Biochemist: A phenylalanine stands out at this site, just ahead of the target's glycine tail. The target is the bacterial thiamine biosynthesis protein ThiS: MTIVVNGHEVACEDGVTLLALLGRQGLDPRTVVVERNGTIVKAEAFGDMGLEQGDTLEILHFVGGG
The starting binder is an antibody Fv: VH: QVQLVQSGAEVKKPGSSVKVSCKASGGSLRRATISWVRQAPGQGLEWMGWILPILGETNYAQKFQGRVIITADESSNTAYMELNSLKSEDTAVYYCAKHISRIRISLPDPEIVFELIWGQGTMVTVSS VL: DIVLTQTPLSLPVSLGDQASISCRSSQSLLDSNGDTDLHWYLQKPGQSPKLLIYKNSFRYSGVPDRFSGSGSGTDFTLKISRVEAEDLGVYFCSQSKFGSPVTFGAGTKLELK

A model of the two together, with the target as the first chain:
Amino acid sequence: MTIVVNGHEVACEDGVTLLALLGRQGLDPRTVVVERNGTIVKAEAFGDMGLEQGDTLEILHFVGGG
Amino acid sequence: QVQLVQSGAEVKKPGSSVKVSCKASGGSLRRATISWVRQAPGQGLEWMGWILPILGETNYAQKFQGRVIITADESSNTAYMELNSLKSEDTAVYYCAKHISRIRISLPDPEIVFELIWGQGTMVTVSS
Amino acid sequence: DIVLTQTPLSLPVSLGDQASISCRSSQSLLDSNGDTDLHWYLQKPGQSPKLLIYKNSFRYSGVPDRFSGSGSGTDFTLKISRVEAEDLGVYFCSQSKFGSPVTFGAGTKLELK
């Protein structure tokens, strides 16, 4: 399937979770903010969220603090 | 092109409060981290805290906890820093800074977009 | 809090000299994403700080290649291969490691002899 991440098309397997996608990139899920289709995704849901064809993600890094 | 324009210089008495504005043009504050940093005359930089407007979350340096309030108004694209119970030691130039760090997932290597813009600074003088 | 210690605090130079500025952190700046969260700024008199180097070694857009950053863990260096008049001012290191407040070094004044 194809999703859009920060404005760029990304190919991935059907039903991949957001946590799995972040893990493949070596990203610590505590350090990012994810907006899926205009809605904030809480970190607790990253492992339970199966992505779908045409999903749009905005992924941001936190800066300091927290 | 993004610019941050801060409100003008202020002279305040001890015990009063100040609220400095930071208006962005050419880009939204929503997905940025907005930090506030001050610099006393002839001294170094001191981080006060940040707001991440997309989450509505703030984080304050321990030194300023209880005295500082950082807010953002997305409709006016403006961030604010309010400092209460002013003392002479609070005399400084106050800066806002807009930071965006985005990840482009590209297999196998993610690309990081790193942007940082500072406002021009606002002089706040606290004297009796 | 993570303390950043800069040396020297004042660095007199002649134009064309090579300059080195050190920043030492009280703890490792390597984060859980494998980034080193150490940044370098230049502040000229009457101006806001300008970013030179982010994440230890990456030059920010528009920064000349005579500026380079290096180091690892707790020890970091900013080098200027040939100092120009426009490089004079105060250099700050800063760290933005997730989970800690942002902090700055005390600054290094690069000035003419």
């Amino acid at each position: 399937m194809t999703i859009v991440v920060n404005g760029h098309e990304v190919a991935c397997e059907d039903g991949v979770t957001l946590l799995a996608l972040l893990g493949r990139q070596g990203l610590d899920p505590r350090t990012v903010v994810v907006e899926r289709n205009g809605t904030i995704v809480k970190a607790e849901a990253f492992g339970d969220m199966g992505l779908e064809q045409g999903d749009t993600l905005e992924i941001l890094h936190f800066v300091g603090g927290g | 092109q993004v610019q941050l324009v801060q409100s003008g210089a202020e002279v305040k008495k001890p015990g009063s409060s100040v609220k400095v504005s930071c208006k962005a043009s050419g880009g939204s504050l929503r997905r940025a981290t907005i930090s506030w940093v001050r610099q006393a005359p002839g001294q170094g930089l001191e981080w006060m805290g940040w707001i991440l407007p997309i989450l509505g979350e703030t984080n304050y340096a321990q030194k300023f906890q209880g005295r500082v309030i950082i807010t953002a108004d997305e409709s006016s694209n403006t961030a604010y820093m309010e400092l209460n119970s002013l003392k002479s030691e609070d005399t400084a130039v106050y800066y806002c800074a807009k930071h965006i760090s985005r990840i482009r997932i590209s297999l196998p290597d993610p690309e990081i977009v790193f942007e940082l813009i500072w406002g021009q600074g606002t002089m706040v003088t606290v004297s009796s | 809090d993570i303390v950043l210690t800069q040396t020297p605090l004042s660095l007199p130079v002649s134009l064309g000299d090579q300059a080195s500025i050190s920043c030492r952190s009280s703890q490792s700046l390597l984060d859980s994403n494998g980034d080193t969260d150490l940044h370098w700024y230049l502040q000229k008199p009457g101006q806001s700080p300008k970013l030179l180097i982010y994440k230890n070694s990456f030059r920010y857009s528009g920064v000349p290649d005579r500026f380079s950053g290096s180091g690892s863990g707790t020890d970091f260096t900013l080098k200027i291969s040939r100092v120009e008049a426009e490089d004079l001012g105060v250099y700050f290191c800063s760290q933005s490691k997730f989970g800690s407040p942002v902090t700055f070094g005390a600054g290094t004044k690069l000035e003419l002899k």

Structural biologist: That is Phe62. Numbering runs sequentially along each chain; binder residues carry VH or VL, and the rest belong to the target. All structures and outcomes here are predictions, so real binding may differ. Each candidate is compared with the reference, the best design so far.

Biochemist: Does VH R104I loosen the binder's hold?

Structural biologist: No, the predicted hold is about the same. VH Arg104, in CDR-H3, packs against His8 and hydrogen-bonds to it. Isoleucine keeps only the packing, while VL Asn33 gains a bond to His61. The arginine's bond seems dispensable, and the reference stays.

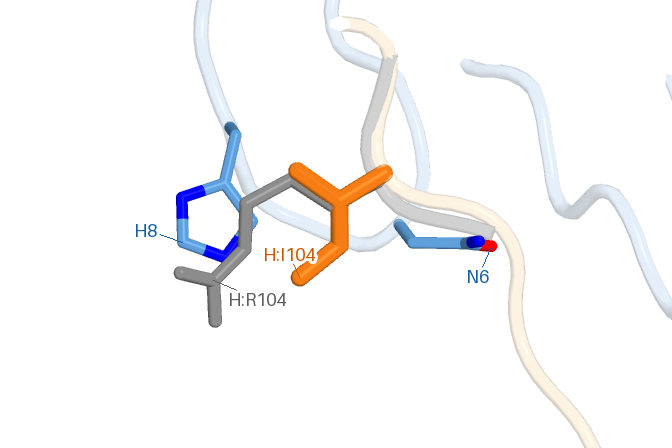
VH R104I beside Asn6 and His8, with the old side chain gray, the new one orange and target residues blue. Dashes in these pictures mark polar contacts in a single prediction; the text counts only contacts that most of the models share.

Biochemist: Is VH S101D beneficial, detrimental or neutral?

Structural biologist: Beneficial, in the prediction. This CDR-H3 position pairs backbone to backbone with His61, and aspartate keeps that bond while also packing against the histidine. VL Asn33 engages His61 too, and VL Phe98 reaches Gly66. A short carboxylate may suit a ring that can donate hydrogen bonds or carry positive charge. This becomes the reference.

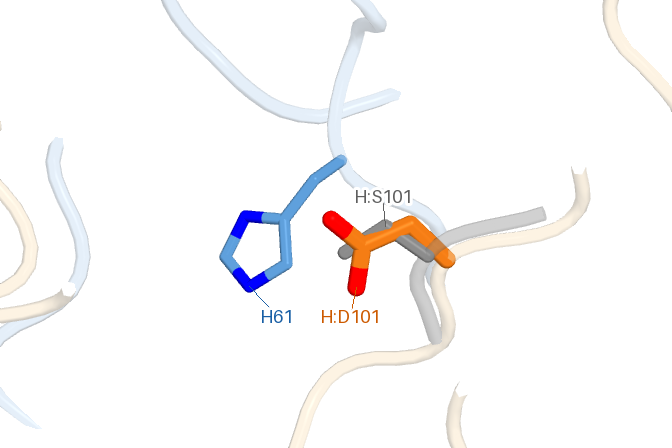
VH S101D beside His61.

Biochemist: Should VH T33I with VL F98M/G99S be avoided?

Structural biologist: Yes, predicted binding drops. In CDR-H1, VH Ile33 adds Phe62 to the threonine's contact with Val63. In CDR-L3, VL Met98 still meets Thr31 and Phe62 but swaps packing on the tail for a backbone bond to Gly66. VL Ser99 loses the glycine's backbone bond to Gly65. The tail's fit may be disturbed, though no single substitution can be blamed.

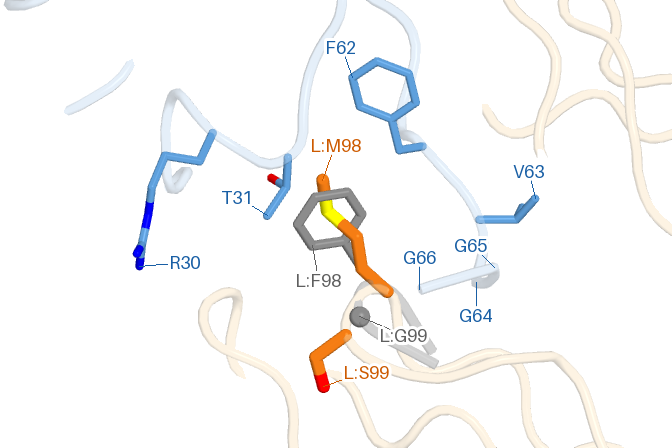
VL F98M/G99S with Arg30, Thr31 and the stretch from Phe62 to Gly66.

Biochemist: Is complex formation favored or disfavored by VH I54F?

Structural biologist: Neither, as modelled. VH Ile54, in CDR-H2, rests on Glu35 and Ile40, and phenylalanine extends to Val33 and Leu60. This largely hydrophobic patch apparently has room for a ring without rewarding it, so isoleucine stays.

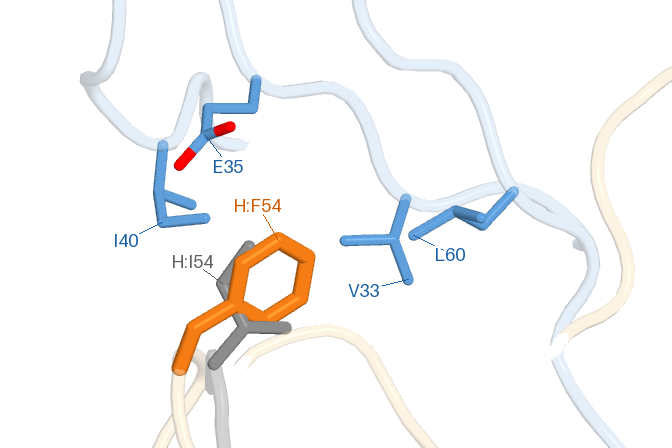
VH I54F among Val33, Glu35, Ile40 and Leu60.

Biochemist: Would dropping VH I103L/E111S with VL S32E mean missing a better binder?

Structural biologist: No, binding is expected to decline. VH Leu103 preserves the backbone bonds to Asn6 and Ile59 but loses the isoleucine's packing on His61. VH Ser111 hardly reaches His8, where glutamate packs. In CDR-L1, VL Glu32 gives up the serine's hydrogen bond to Asp28 and puts one acid near another. Any of these could contribute.

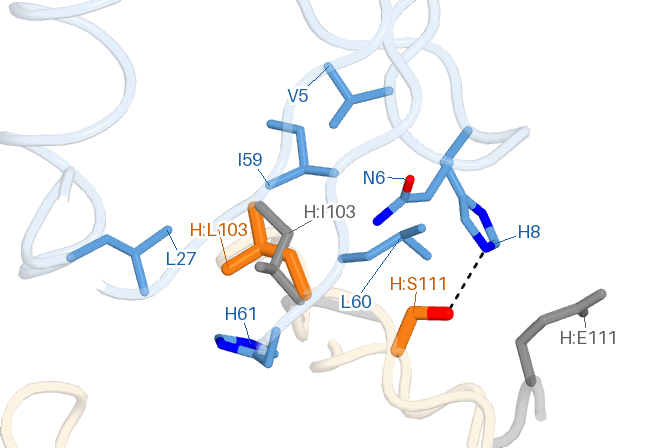
VH I103L/E111S with Val5, Asn6, His8, Leu27 and Ile59 to His61.

Biochemist: Does VH D101M weaken the hold?

Structural biologist: Yes, the predicted hold is reduced. Methionine retains both the backbone bond and the packing with His61, so touching that ring is not enough. Nearby, VH Ile103 loses its backbone bond to Ile59, and VL Asn33 stops packing on His61. The longer, uncharged side chain may unsettle its neighbors.

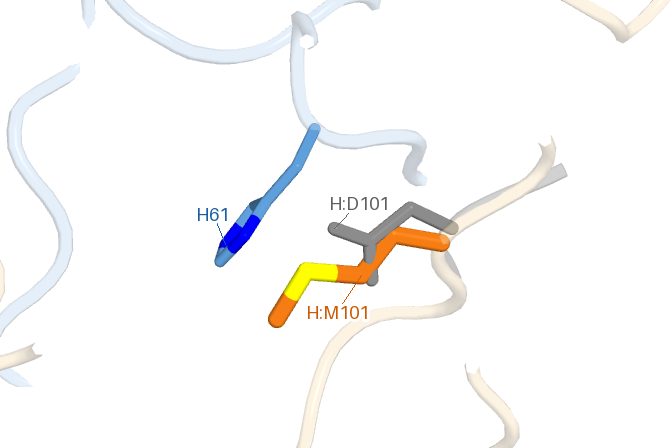
VH D101M beside His61.

Biochemist: Which label fits VL F98S: beneficial, detrimental or neutral?

Structural biologist: Detrimental, by prediction. VL Phe98 lies against Thr31, Phe62, Gly65 and Gly66, whereas serine only grazes Gly64. VL Gly99 also loses its bond to Gly65, and new bonds from VH to Gly65 and Gln25 do not compensate. The broad ring probably helps seat the flexible tail.

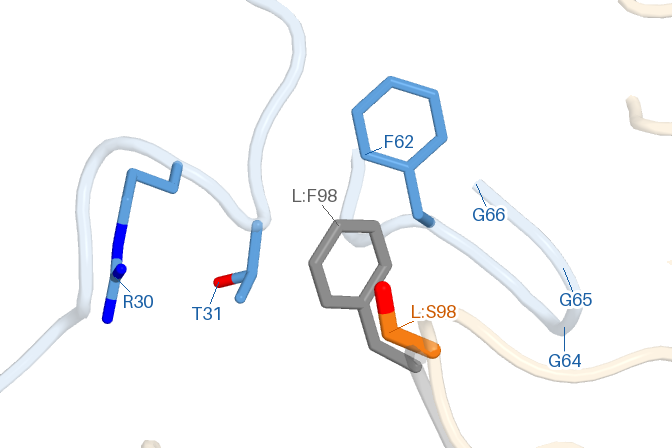
VL F98S with Arg30, Thr31, Phe62 and Gly64 to Gly66.

Biochemist: Is VH R102V with VL N33Y/G99L something to avoid?

Structural biologist: Yes, predicted binding falls steeply. The complex is too uncertain for its contacts to be read. In the reference, VH Arg102 forms a salt bridge with Glu58, VL Asn33 hydrogen-bonds to Thr31, His61 and the Asp28 backbone, and VL Gly99 bonds to Gly65. Valine cannot make that bridge, and tyrosine and leucine may crowd their sites, but the effects cannot be separated.

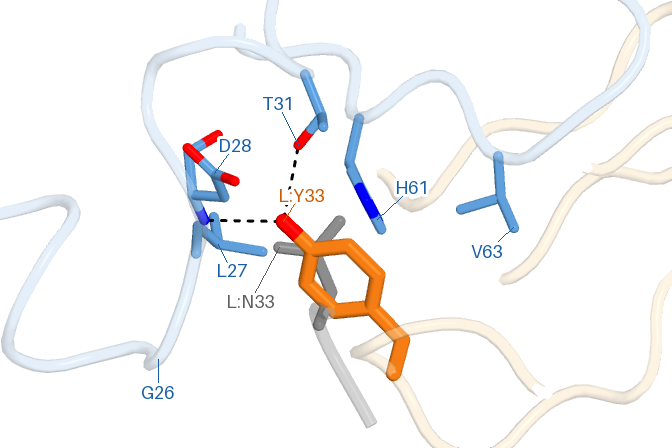
VL N33Y with Gly26 to Asp28, Thr31, His61 and Val63.

Biochemist: Does VL S32H favor or disfavor the complex?

Structural biologist: Neither; computed formation is about unchanged. Like serine, histidine packs on Asp28 and hydrogen-bonds to it, and it adds a bond to Arg30. Either donor seems to satisfy the aspartate, with no evident return on the extra bond. Serine stays.

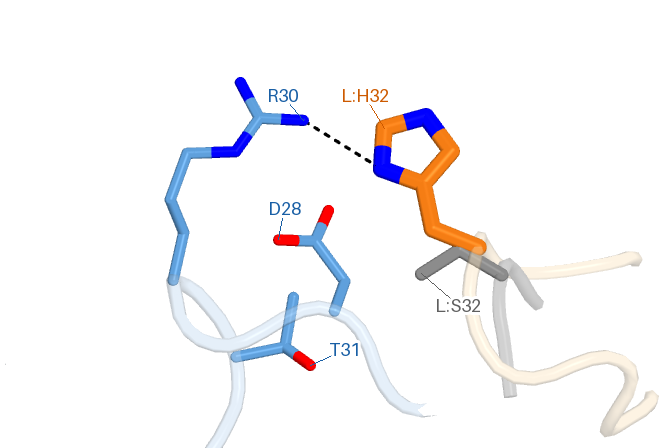
VL S32H near Asp28, Arg30 and Thr31.

Biochemist: I'm tempted to drop VH D101L/S106T/D109Y. Would I miss a better binder?

Structural biologist: No, drop it; predicted binding declines. VH Leu101 keeps the aspartate's contacts with His61, but VL Asn33 stops packing there, as with methionine. The other two positions are peripheral, brushing His8 before and Gln25 afterward. Losing VH Asp101 is a plausible cause, though this candidate does not isolate it.

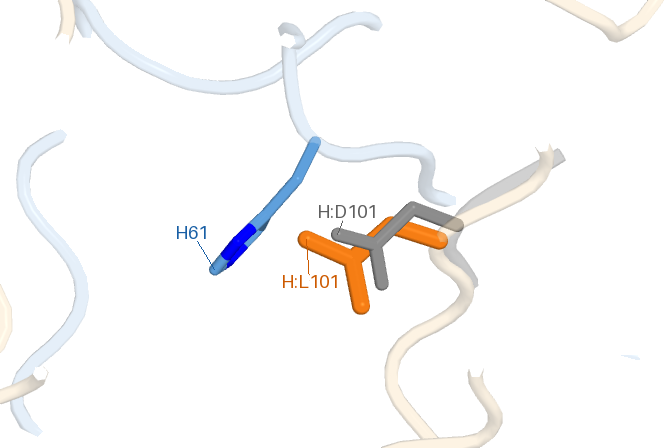
VH D101L beside His61.

Biochemist: Does VL S32G reduce the grip on the target?

Structural biologist: Yes, the modelled grip is weaker. Without the serine side chain, the hydrogen bond and packing with Asp28 disappear, leaving only faint contact with it and Gly26. Together with the histidine and glutamate candidates, this suggests that Asp28 wants a hydrogen-bond donor here.

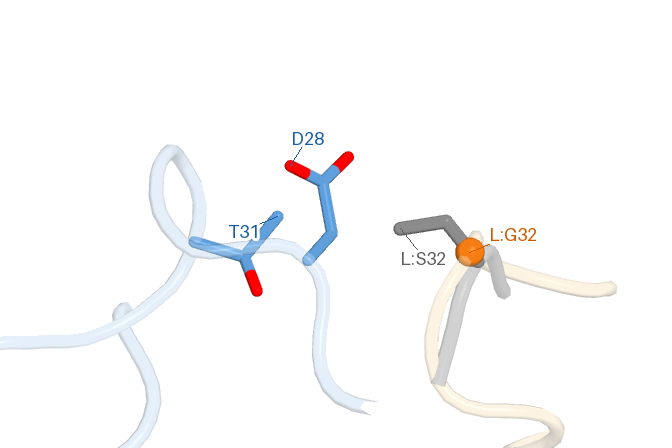
VL S32G near Asp28 and Thr31.

Biochemist: How would you label VH R31H: beneficial, detrimental or neutral?

Structural biologist: It is predicted to be beneficial. In CDR-H1, the arginine's salt bridge to Glu35 becomes a hydrogen bond, and histidine packs on Leu60 as well as Glu58. A compact ring may fit these strands better, while VH Arg30 still supplies a countercharge for Glu35. This is the new reference.

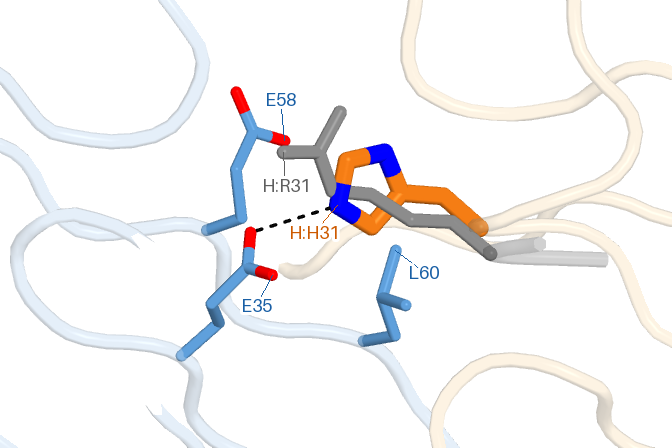
VH R31H with Glu35, Glu58 and Leu60.

Biochemist: Should VH R30H/D101G with VL N33E be avoided?

Structural biologist: Yes, expected binding drops sharply. VH His30 replaces the remaining salt bridge to Glu35 with a hydrogen bond. VH Gly101 keeps its backbone bond to His61 but no longer packs there. VL Glu33 retains the asparagine's bonds yet presses a negative charge against Asp28. Several VH contacts with Phe62 and Val63 also go. Repulsion and lost packing may add up, but their shares are unknown.

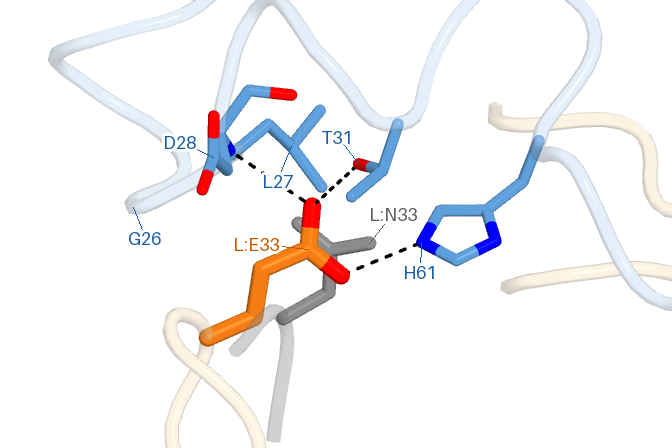
VL N33E with Gly26 to Asp28, Thr31 and His61.

Biochemist: Is complex formation favored or disfavored by VH R30Y/T33H/I103V?

Structural biologist: Favored, according to the prediction. VH Tyr30 also trades the Glu35 salt bridge for a hydrogen bond, so that bridge appears nonessential. VH His33 keeps the threonine's packing on Val63, adds Phe62 and hydrogen-bonds to the Val63 backbone. VH Val103 retains the isoleucine's contacts and adds Leu60, perhaps because the smaller branched side chain lets the loop settle closer. Credit belongs to the set, which becomes the reference.

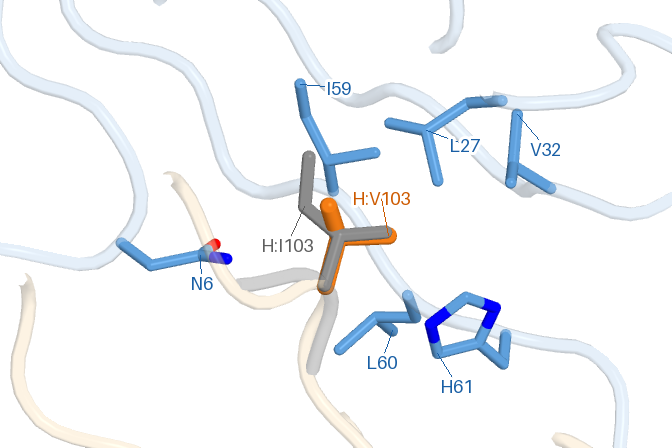
VH I103V with Asn6, Leu27, Val32 and Ile59 to His61.

Biochemist: If I leave out VH H33Y, do I miss a better binder?

Structural biologist: No, predicted binding declines. Tyrosine makes the same contacts as histidine, but in CDR-H2, VH Leu52 and VH Leu55 lose Phe62, and the hydrogen bond from VH Trp50 shifts from Val63 to Gly64. The larger ring probably crowds this cluster.

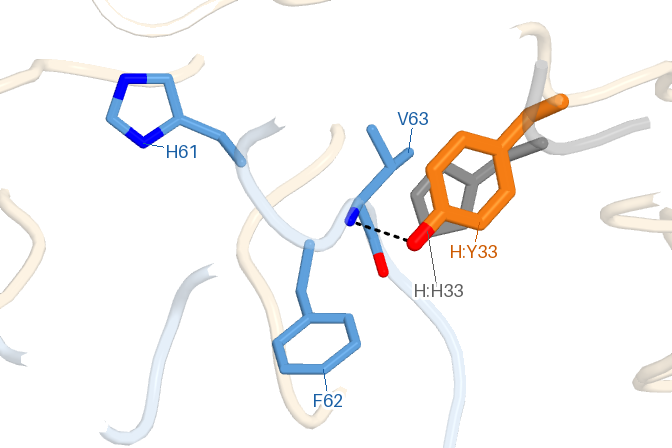
VH H33Y beside His61, Phe62 and Val63.

Biochemist: Which design comes out best overall?

Structural biologist: The one carrying VH R30Y/R31H/T33H/S101D/I103V, with VL unchanged. Its interface is modelled with confidence, and it is predicted to bind far better than the start: VH: QVQLVQSGAEVKKPGSSVKVSCKASGGSLYHAHISWVRQAPGQGLEWMGWILPILGETNYAQKFQGRVIITADESSNTAYMELNSLKSEDTAVYYCAKHIDRVRISLPDPEIVFELIWGQGTMVTVSS VL: DIVLTQTPLSLPVSLGDQASISCRSSQSLLDSNGDTDLHWYLQKPGQSPKLLIYKNSFRYSGVPDRFSGSGSGTDFTLKISRVEAEDLGVYFCSQSKFGSPVTFGAGTKLELK

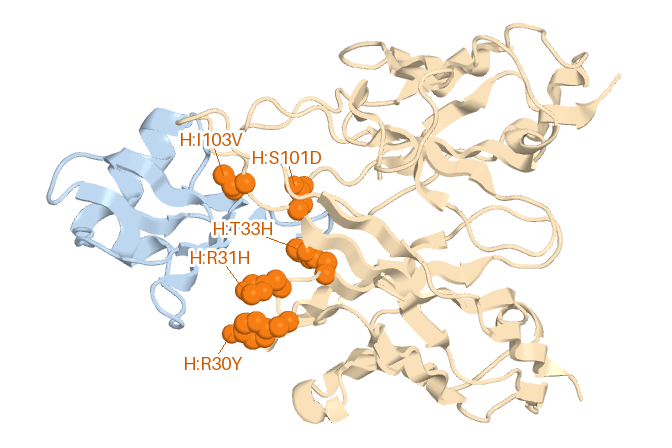
The final complex, with the target pale blue, the binder pale orange and side chains that differ from the start as orange spheres.

Biochemist: So what does this target want from a binder?

Structural biologist: The predictions favor a close fit from Ile59 through the glycine tail. CDR-H3 pairs with the backbone of Ile59 and His61, with aspartate at VH 101, arginine facing Glu58 at VH 102, and valine or isoleucine at VH 103. Around Phe62, the best design has VH His33, VH Leu52, VH Leu55 and VL Phe98, while the CDR-L3 backbone, including VL Gly99, holds the tail. Glu35 accepts a neutral partner at VH 30, histidine suits VH 31, and the Asp28 region favors uncharged donors at VL 32 and VL 33.

The predictions discourage hydrophobic replacements for VH Asp101, tyrosine at VH 33, and stripping the side chain from VL Ser32 or the ring from VL Phe98. Acids beside Asp28 and replacements for VL Gly99 also look unfavorable, though they appear only in combinations.